Side-chain swaps in a minibinder for a MarR family regulator

Our target is a MarR family transcriptional regulator from Lachnospiraceae, or possibly one domain of it.

Here is the target: MMSQRELTERLHLQRASVSEILGKLEMRQLVVREQSLSDRRSQDIRLTAEGIRAAEEIAGRQKTEYDELFEDIAEEEQKTLYELLGKLLEKWRRR

And here is the starting minibinder: SRTERQEAIYLQFLKARAALAESGDKEEALRQISITLSTFIDEGAEDDEKIDDLLFFLDFIRKQ

This is the structural model for those sequences.
Amino acid sequence: MMSQRELTERLHLQRASVSEILGKLEMRQLVVREQSLSDRRSQDIRLTAEGIRAAEEIAGRQKTEYDELFEDIAEEEQKTLYELLGKLLEKWRRR
Amino acid sequence: SRTERQEAIYLQFLKARAALAESGDKEEALRQISITLSTFIDEGAEDDEKIDDLLFFLDFIRKQ
């Protein structure tokens, strides 16, 4: 469980962007918002049972895609690709 | 093209998940997932992709 403020800070996104996506998740009944016990000015985000089920299905599908995509690529080559993609994503974020 | 950028972002997301599963370096995995999500959202990823990615992130945090 993470507050919306923590989520915004960790993702380095504008508060409006995070709120928009959370609203879509809430409309689909995948998350709920609860008042934080440690910070009454903030709300905690919690996955519903359906949200957990959806996340687990997504994780399984993505793992299968990863395994298939990289089955013929050596581990060292995967590390290099990982580092290069990280650099590209960092530049795109700063634009 | 934007499609090519989205594919690169998706591969990085998959790699961050694999790094989490193998290394146990939770802070590095969180950093990579955060970069991927922020780039996806800022660069106009589709709503379903944004929903999937944030669900994955929230579930990962829940399991910590």

Every structure and every effect on binding that I describe comes from computation, and none from experiment.

The first design makes three swaps in the binder: Q12D, Q32V and D42F. Gln12 lies against the target's Tyr82, Leu85 and Leu89, Gln32 also meets Tyr82, and Asp42 grazes target Leu13. With these swaps, predicted binding is looser than for the starting binder, our baseline. The binder can't be placed reliably, so no contacts explain the loss.

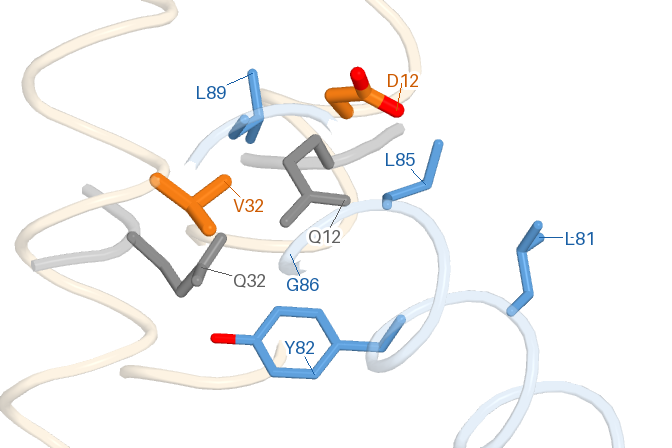
Q12D and Q32V near target Tyr82, Leu85 and Leu89, with old side chains gray, new ones orange and target residues blue. Here and below, any dashes link polar atoms that lie close in one sampled model; the discussion ignores those that don't recur across predictions.

Next come T39W, L54Y and L55F. Thr39 touches target Leu89 and Trp92, while the two leucines sit in a nonpolar patch around target Leu25. This binder is predicted to engage the target less tightly than the baseline. Its placement is uncertain, though three bulkier side chains might crowd the interface.

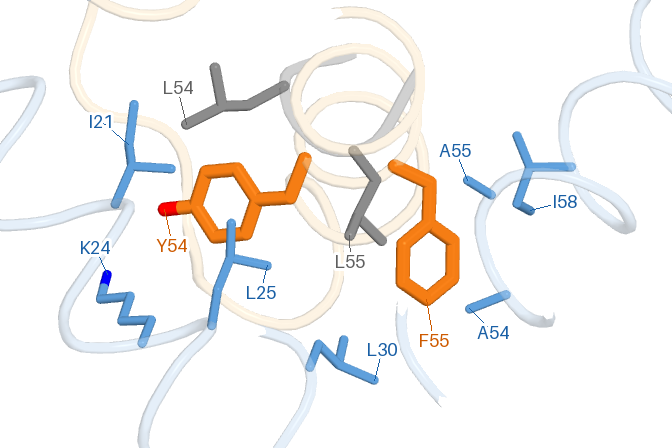
L55F and L54Y with target Ile21, Leu25, Leu30 and Ile58.

Now take L14E with E43Q. Leu14 rests against target Gln62 and Tyr66, and Glu43 just brushes target Trp92. The modeling suggests that the pair loosens binding. There is no dependable structure, but a partly buried charge at position 14 could be costly.

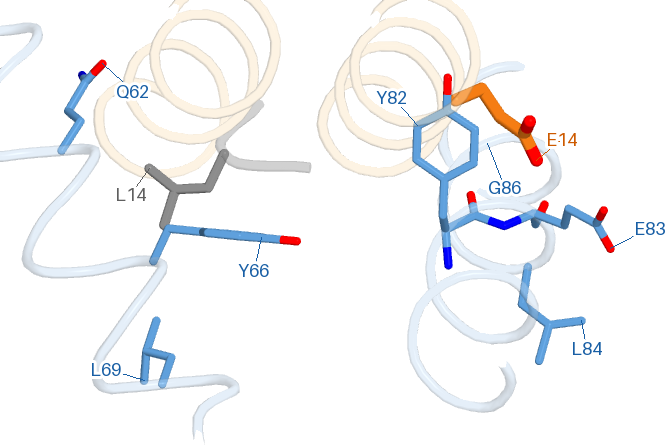
L14E, laid onto the earlier design's pose, with target Gln62 and Tyr66.

What about E28L and F57R? Glu28 hardly reaches target Tyr82, whereas Phe57 lies against target Leu7 and Leu11. In short, a predicted setback. The new contacts are unclear, and I can only suggest that those leucines suit a ring better than a charged side chain.

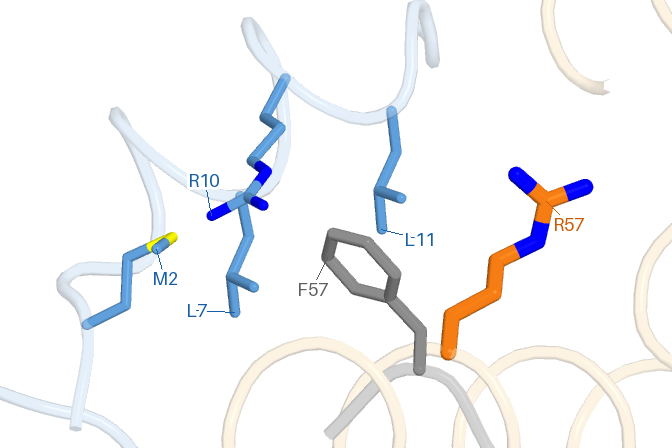
F57R with target Leu7, Arg10 and Leu11.

Our next design has L14S, T39V and I51Y. Leu14 meets target Gln62 and Tyr66, Thr39 meets target Leu89 and Trp92, and Ile51 sits among target Lys24, Leu25 and Arg28. I'd call this a loser for predicted binding. With three swaps and no trustworthy pose, I can't assign the blame.

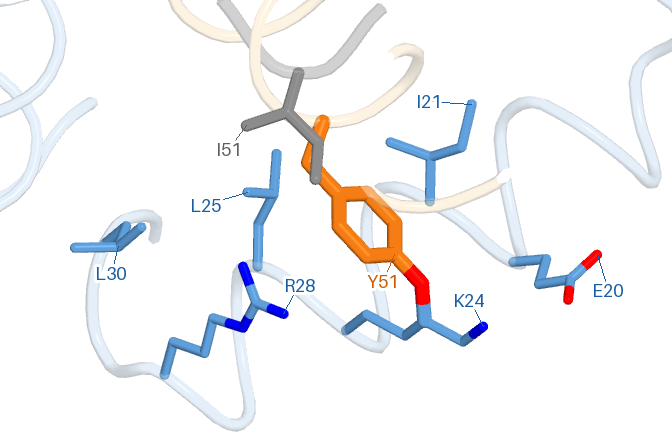
I51Y with target Lys24, Leu25 and Arg28.

Then we have L30S, I51N and L54V. Leu30 skims target Arg10, while Ile51 and Leu54 both lean on target Leu25 and its neighbors. According to the prediction, this binder is worse at holding the target. No clear pose emerges, but each swap removes nonpolar surface, which plausibly matters.

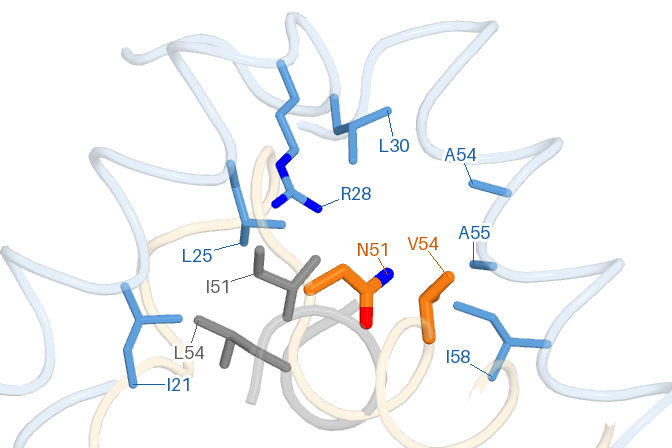
L54V and I51N, laid onto the earlier design's pose, with target Ile21, Leu25 and Arg28.

Consider K50H and L58R. Lys50 lies along target Ile21, and Leu58 nestles among target Leu7, Ile45 and Leu47. For this pair, the expectation is looser binding. The structure is unresolved; arginine seems ill suited to such an oily pocket, but losing the lysine may also count.

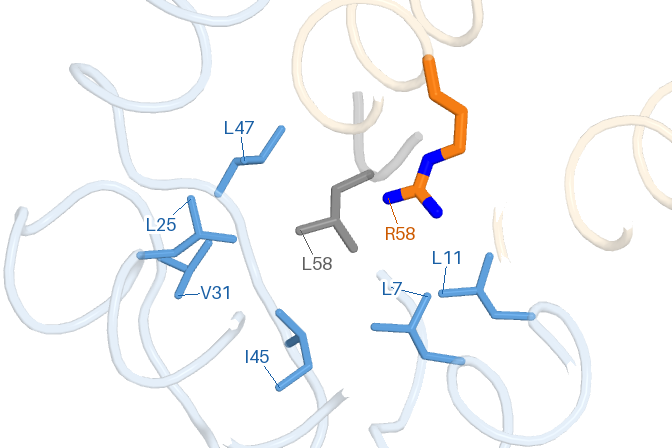
L58R, laid onto the earlier design's pose, with target Leu7, Ile45 and Leu47.

Still on the starting binder, we come to I51M and F57Y. Ile51 touches target Lys24, Leu25 and Arg28, and Phe57 touches target Leu7 and Leu11. The binder bearing both is predicted to engage the target more tightly, and it becomes the baseline. Both new residues keep the same partners, while binder Ser34 loses touch with target Leu11. Each swap preserves a largely nonpolar side chain, but the contacts don't explain the gain.

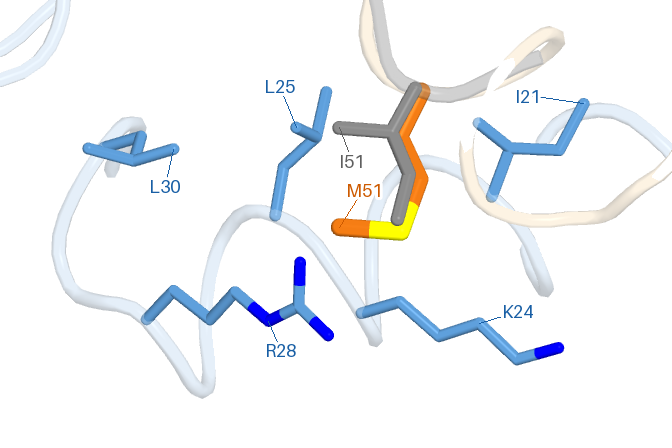
I51M with target Lys24, Leu25 and Arg28.

Next are F13S, R17K and D48L. Arg17 hydrogen-bonds to target Gln62 and the backbone of target Ala59. Phe13 grazes that same Gln62, and Asp48 here only brushes target Arg28. The modeling suggests that these swaps loosen binding. Lysine may fail to reproduce arginine's hydrogen bonds, though without a reliable pose that is a guess.

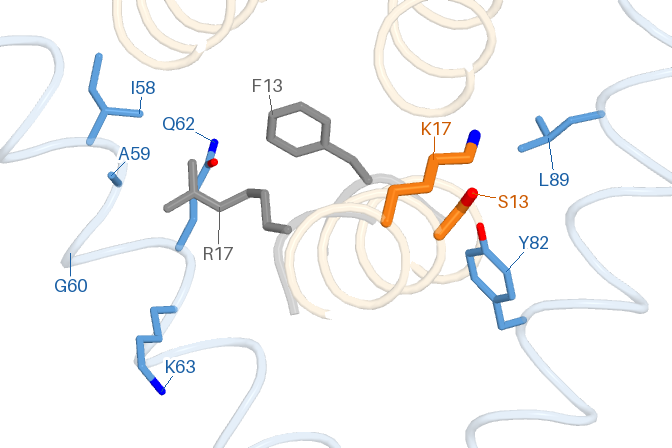
R17K and F13S, laid onto the earlier design's pose, with target Ala59 and Gln62.

Now look at Q12Y, K15L and E22K, all on the binder's first helix. Gln12 touches target Tyr82, Leu85 and Leu89 and hydrogen-bonds to the Gly86 backbone. Lys15 hydrogen-bonds to target Tyr66 and touches Gln78 and Tyr82, while Glu22 sits near target Glu75. The verdict is a large predicted improvement, and all three carry forward.

Tyr12 covers the same patch and hydrogen-bonds to target Tyr82. Leu15 gives up the hydrogen bond but reaches target Phe70 and Leu81, and Lys22 forms a salt bridge with target Glu75. Binder Tyr10 and Ala16 also pick up target Glu65 and Tyr82, respectively. More buried nonpolar surface and a repulsion turned into an attraction probably help, though I can't separate their shares.

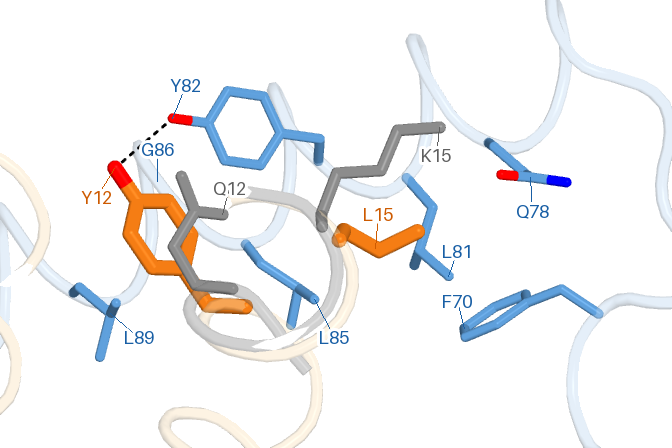
K15L and Q12Y with target Phe70, Leu81, Tyr82 and Leu89.

R62E changes a residue near the binder's end, where Arg62 rests on target Ile52. I'd call it neutral for predicted binding, so the baseline stays. Glu62 hydrogen-bonds to the backbone of target Met1, and binder Lys63 gains a salt bridge with target Glu56. These may simply offset the lost packing.

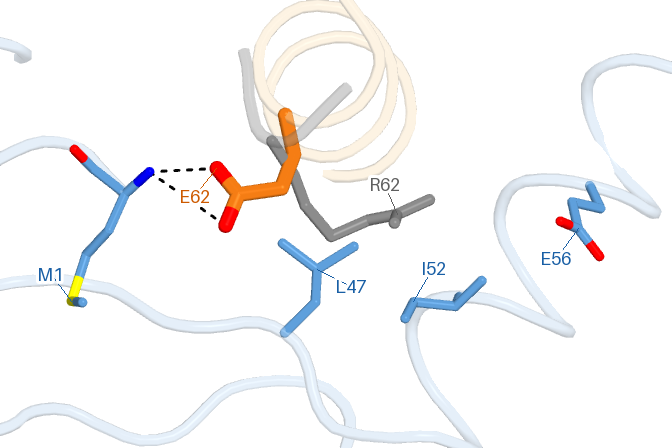
R62E with target Met1, Ile52 and Glu56.

Next, Y10H and Y12R. Tyr10 hydrogen-bonds to target Glu65, and Tyr12 spans the target from Tyr82 to Leu89. According to the prediction, the pair makes the binder worse at holding the target. His10 keeps its partner and Arg12 still hydrogen-bonds to target Tyr82, but Arg12 no longer meets target Leu89, and several other contacts shift. My inference is that hydrogen bonds alone don't replace the tyrosines' packing.

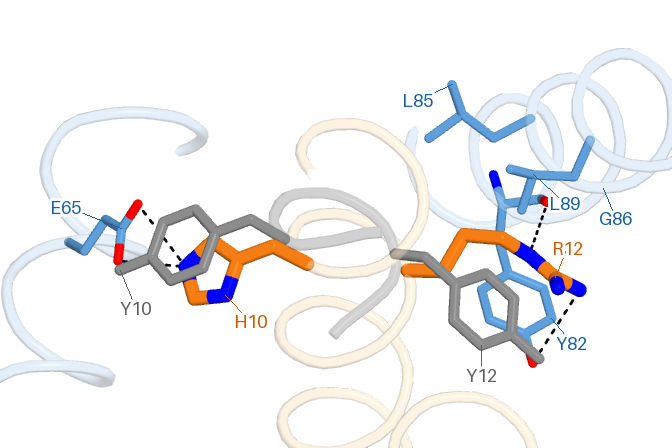
Y12R and Y10H with target Glu65, Tyr82 and Leu89.

Now R17A with K50E. Arg17 hydrogen-bonds to target Gln62, and Lys50 lies along target Ile21. For these two, computed binding is far looser. Ala17 has no lasting contact, Glu50 still meets Ile21, and the salt bridge from binder Asp48 to target Arg28 disappears. Either swap could be responsible.

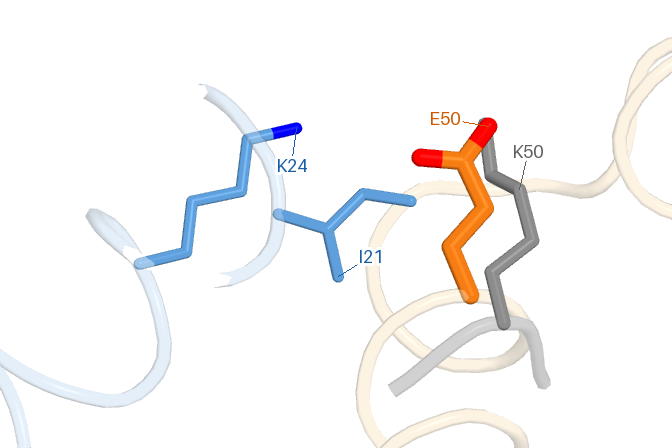
K50E with target Ile21 and Lys24.

Then come A16R and M51D. Ala16 sits against target Tyr82, and Met51 against target Lys24 and Leu25. This binder is predicted to engage the target far less tightly, and it can't be placed with confidence. Crowding at position 16 and a charge beside target Leu25 are both plausible causes.

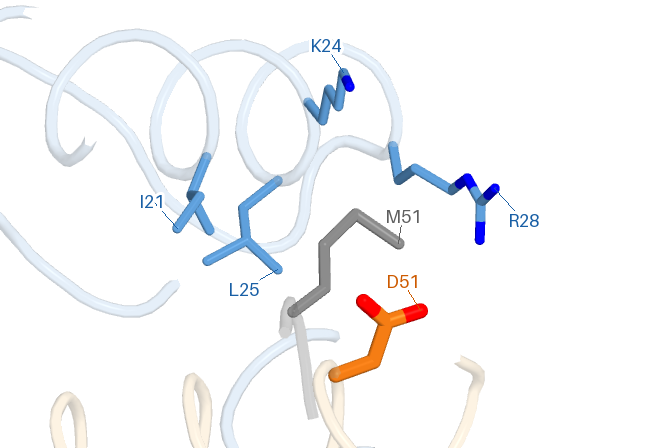
M51D, laid onto the earlier design's pose, with target Lys24 and Leu25.

What does K50E do alone, replacing the lysine beside target Ile21? The modeled complex suggests that it loosens binding greatly, so this swap needs no help from R17A. Glu50 keeps the Ile21 contact, and binder Asp52 gains a salt bridge to target Arg61. But binder Asp48 again loses target Arg28, and binder Leu37 loses target Leu13. Perhaps another acid near the binder's own Asp47 and Asp48 unsettles that stretch of helix.

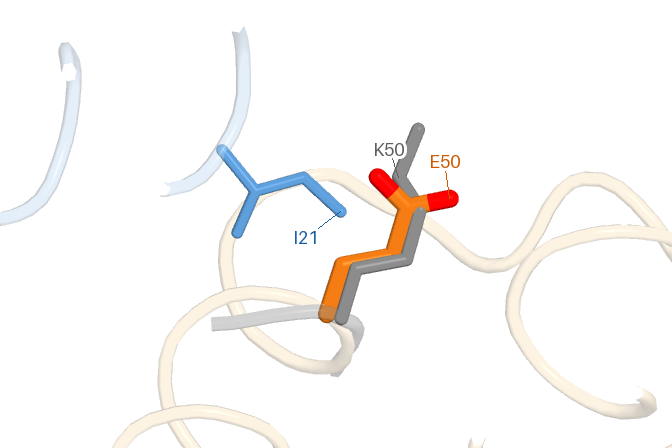
K50E with target Ile21.

With R5M we return to the first helix, where Arg5 lies against target Trp92 and near the like charge of target Arg95. In sum, a neutral change in predicted binding, and it isn't kept. Met5 still meets Trp92, while binder Ala8 loses it. Any relief from repulsion may be canceled by that loss.

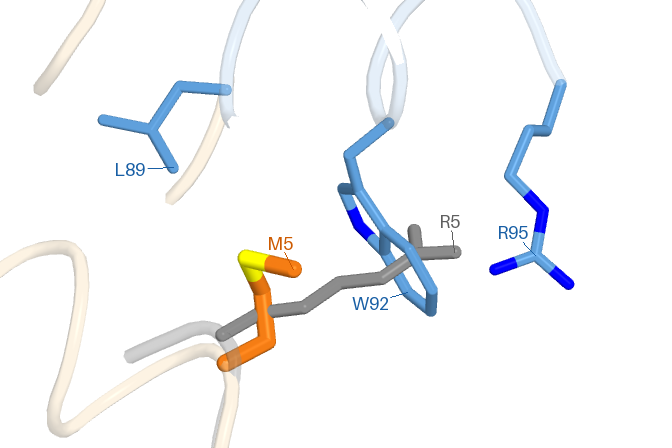
R5M with target Trp92 and Arg95.

Now I9A and A19I. Ile9 touches target Leu89, and Ala19 has no consistent partner. I'd call this pair a winner for predicted binding, and it becomes the baseline. Ala9 still meets Leu89, and Ile19 now reaches target Tyr82. Binder Tyr10 gains a hydrogen bond to target Gln62 and binder Asp52 a salt bridge to target Arg61, although binder Tyr12 loses its hydrogen bond. Extra cover for Tyr82 is a likely benefit, but neither swap is tested alone.

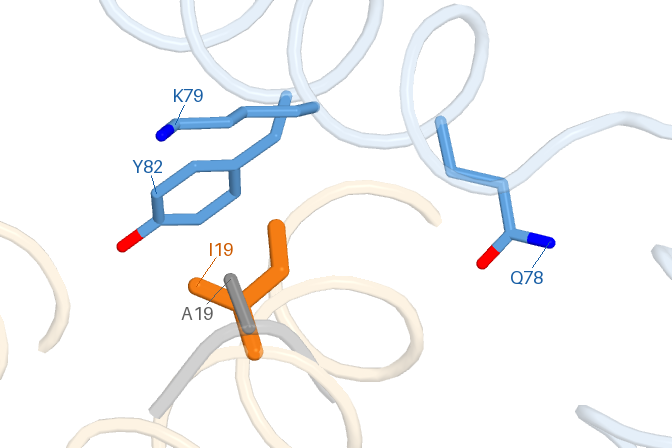
A19I with target Gln78, Lys79 and Tyr82.

M51I restores the original residue where Met51 touches target Lys24, Leu25 and Arg28. According to the prediction, it makes the binder better at holding the target, and we keep it. Ile51 meets Leu25 and Arg28, binder Tyr12 regains its hydrogen bond to target Tyr82, and binder Tyr10 loses the one to target Gln62. The stiffer, branched side chain may fit this spot better. That hints that F57Y drove the earlier gain, although the surrounding sequence has since changed.

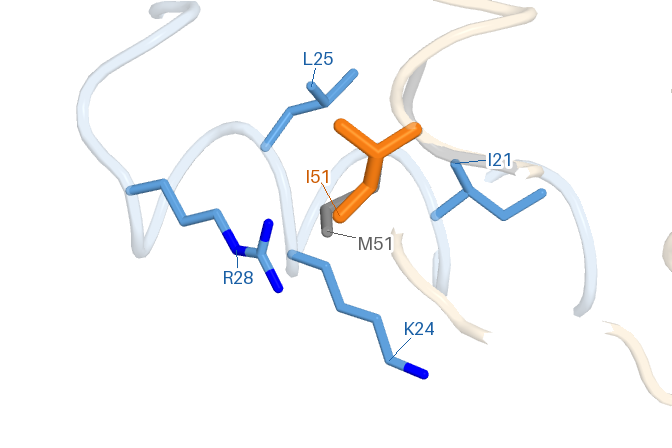
M51I with target Lys24, Leu25 and Arg28.

That design is the best overall. It carries I9A, Q12Y, K15L, A19I, E22K and F57Y, and is predicted to bind far better than the start, with a confidently modeled interface.

Here is its sequence: SRTERQEAAYLYFLLARAILAKSGDKEEALRQISITLSTFIDEGAEDDEKIDDLLFYLDFIRKQ

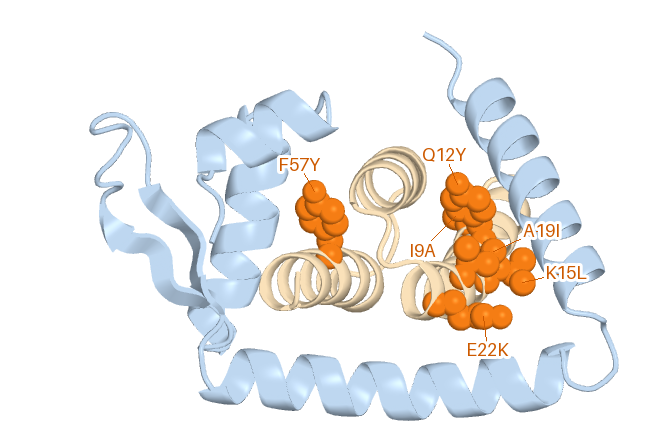
The whole final complex, with the target pale blue, the binder pale orange and side chains that differ from the start as orange spheres.

So what does this target want? On the binder's first helix, the predictions favor tyrosine at 12, leucine at 15 and isoleucine at 19 gathered around target Tyr82, with lysine at 22 facing target Glu75, though all arrive in combined swaps. Binder Tyr10 and Arg17 supply hydrogen bonds to target Glu65 and Gln62.

On the third helix, the predictions favor lysine at 50, isoleucine over methionine at 51, leucines at 54, 55 and 58 against the target's nonpolar surface, and probably tyrosine at 57. Binder positions 5 and 62 tolerate the swaps tried. The clearest thing to avoid is glutamate at 50. More tentatively, avoid charges at 12, 14, 16, 51, 57 and 58, where the modeled interface uses uncharged side chains for packing.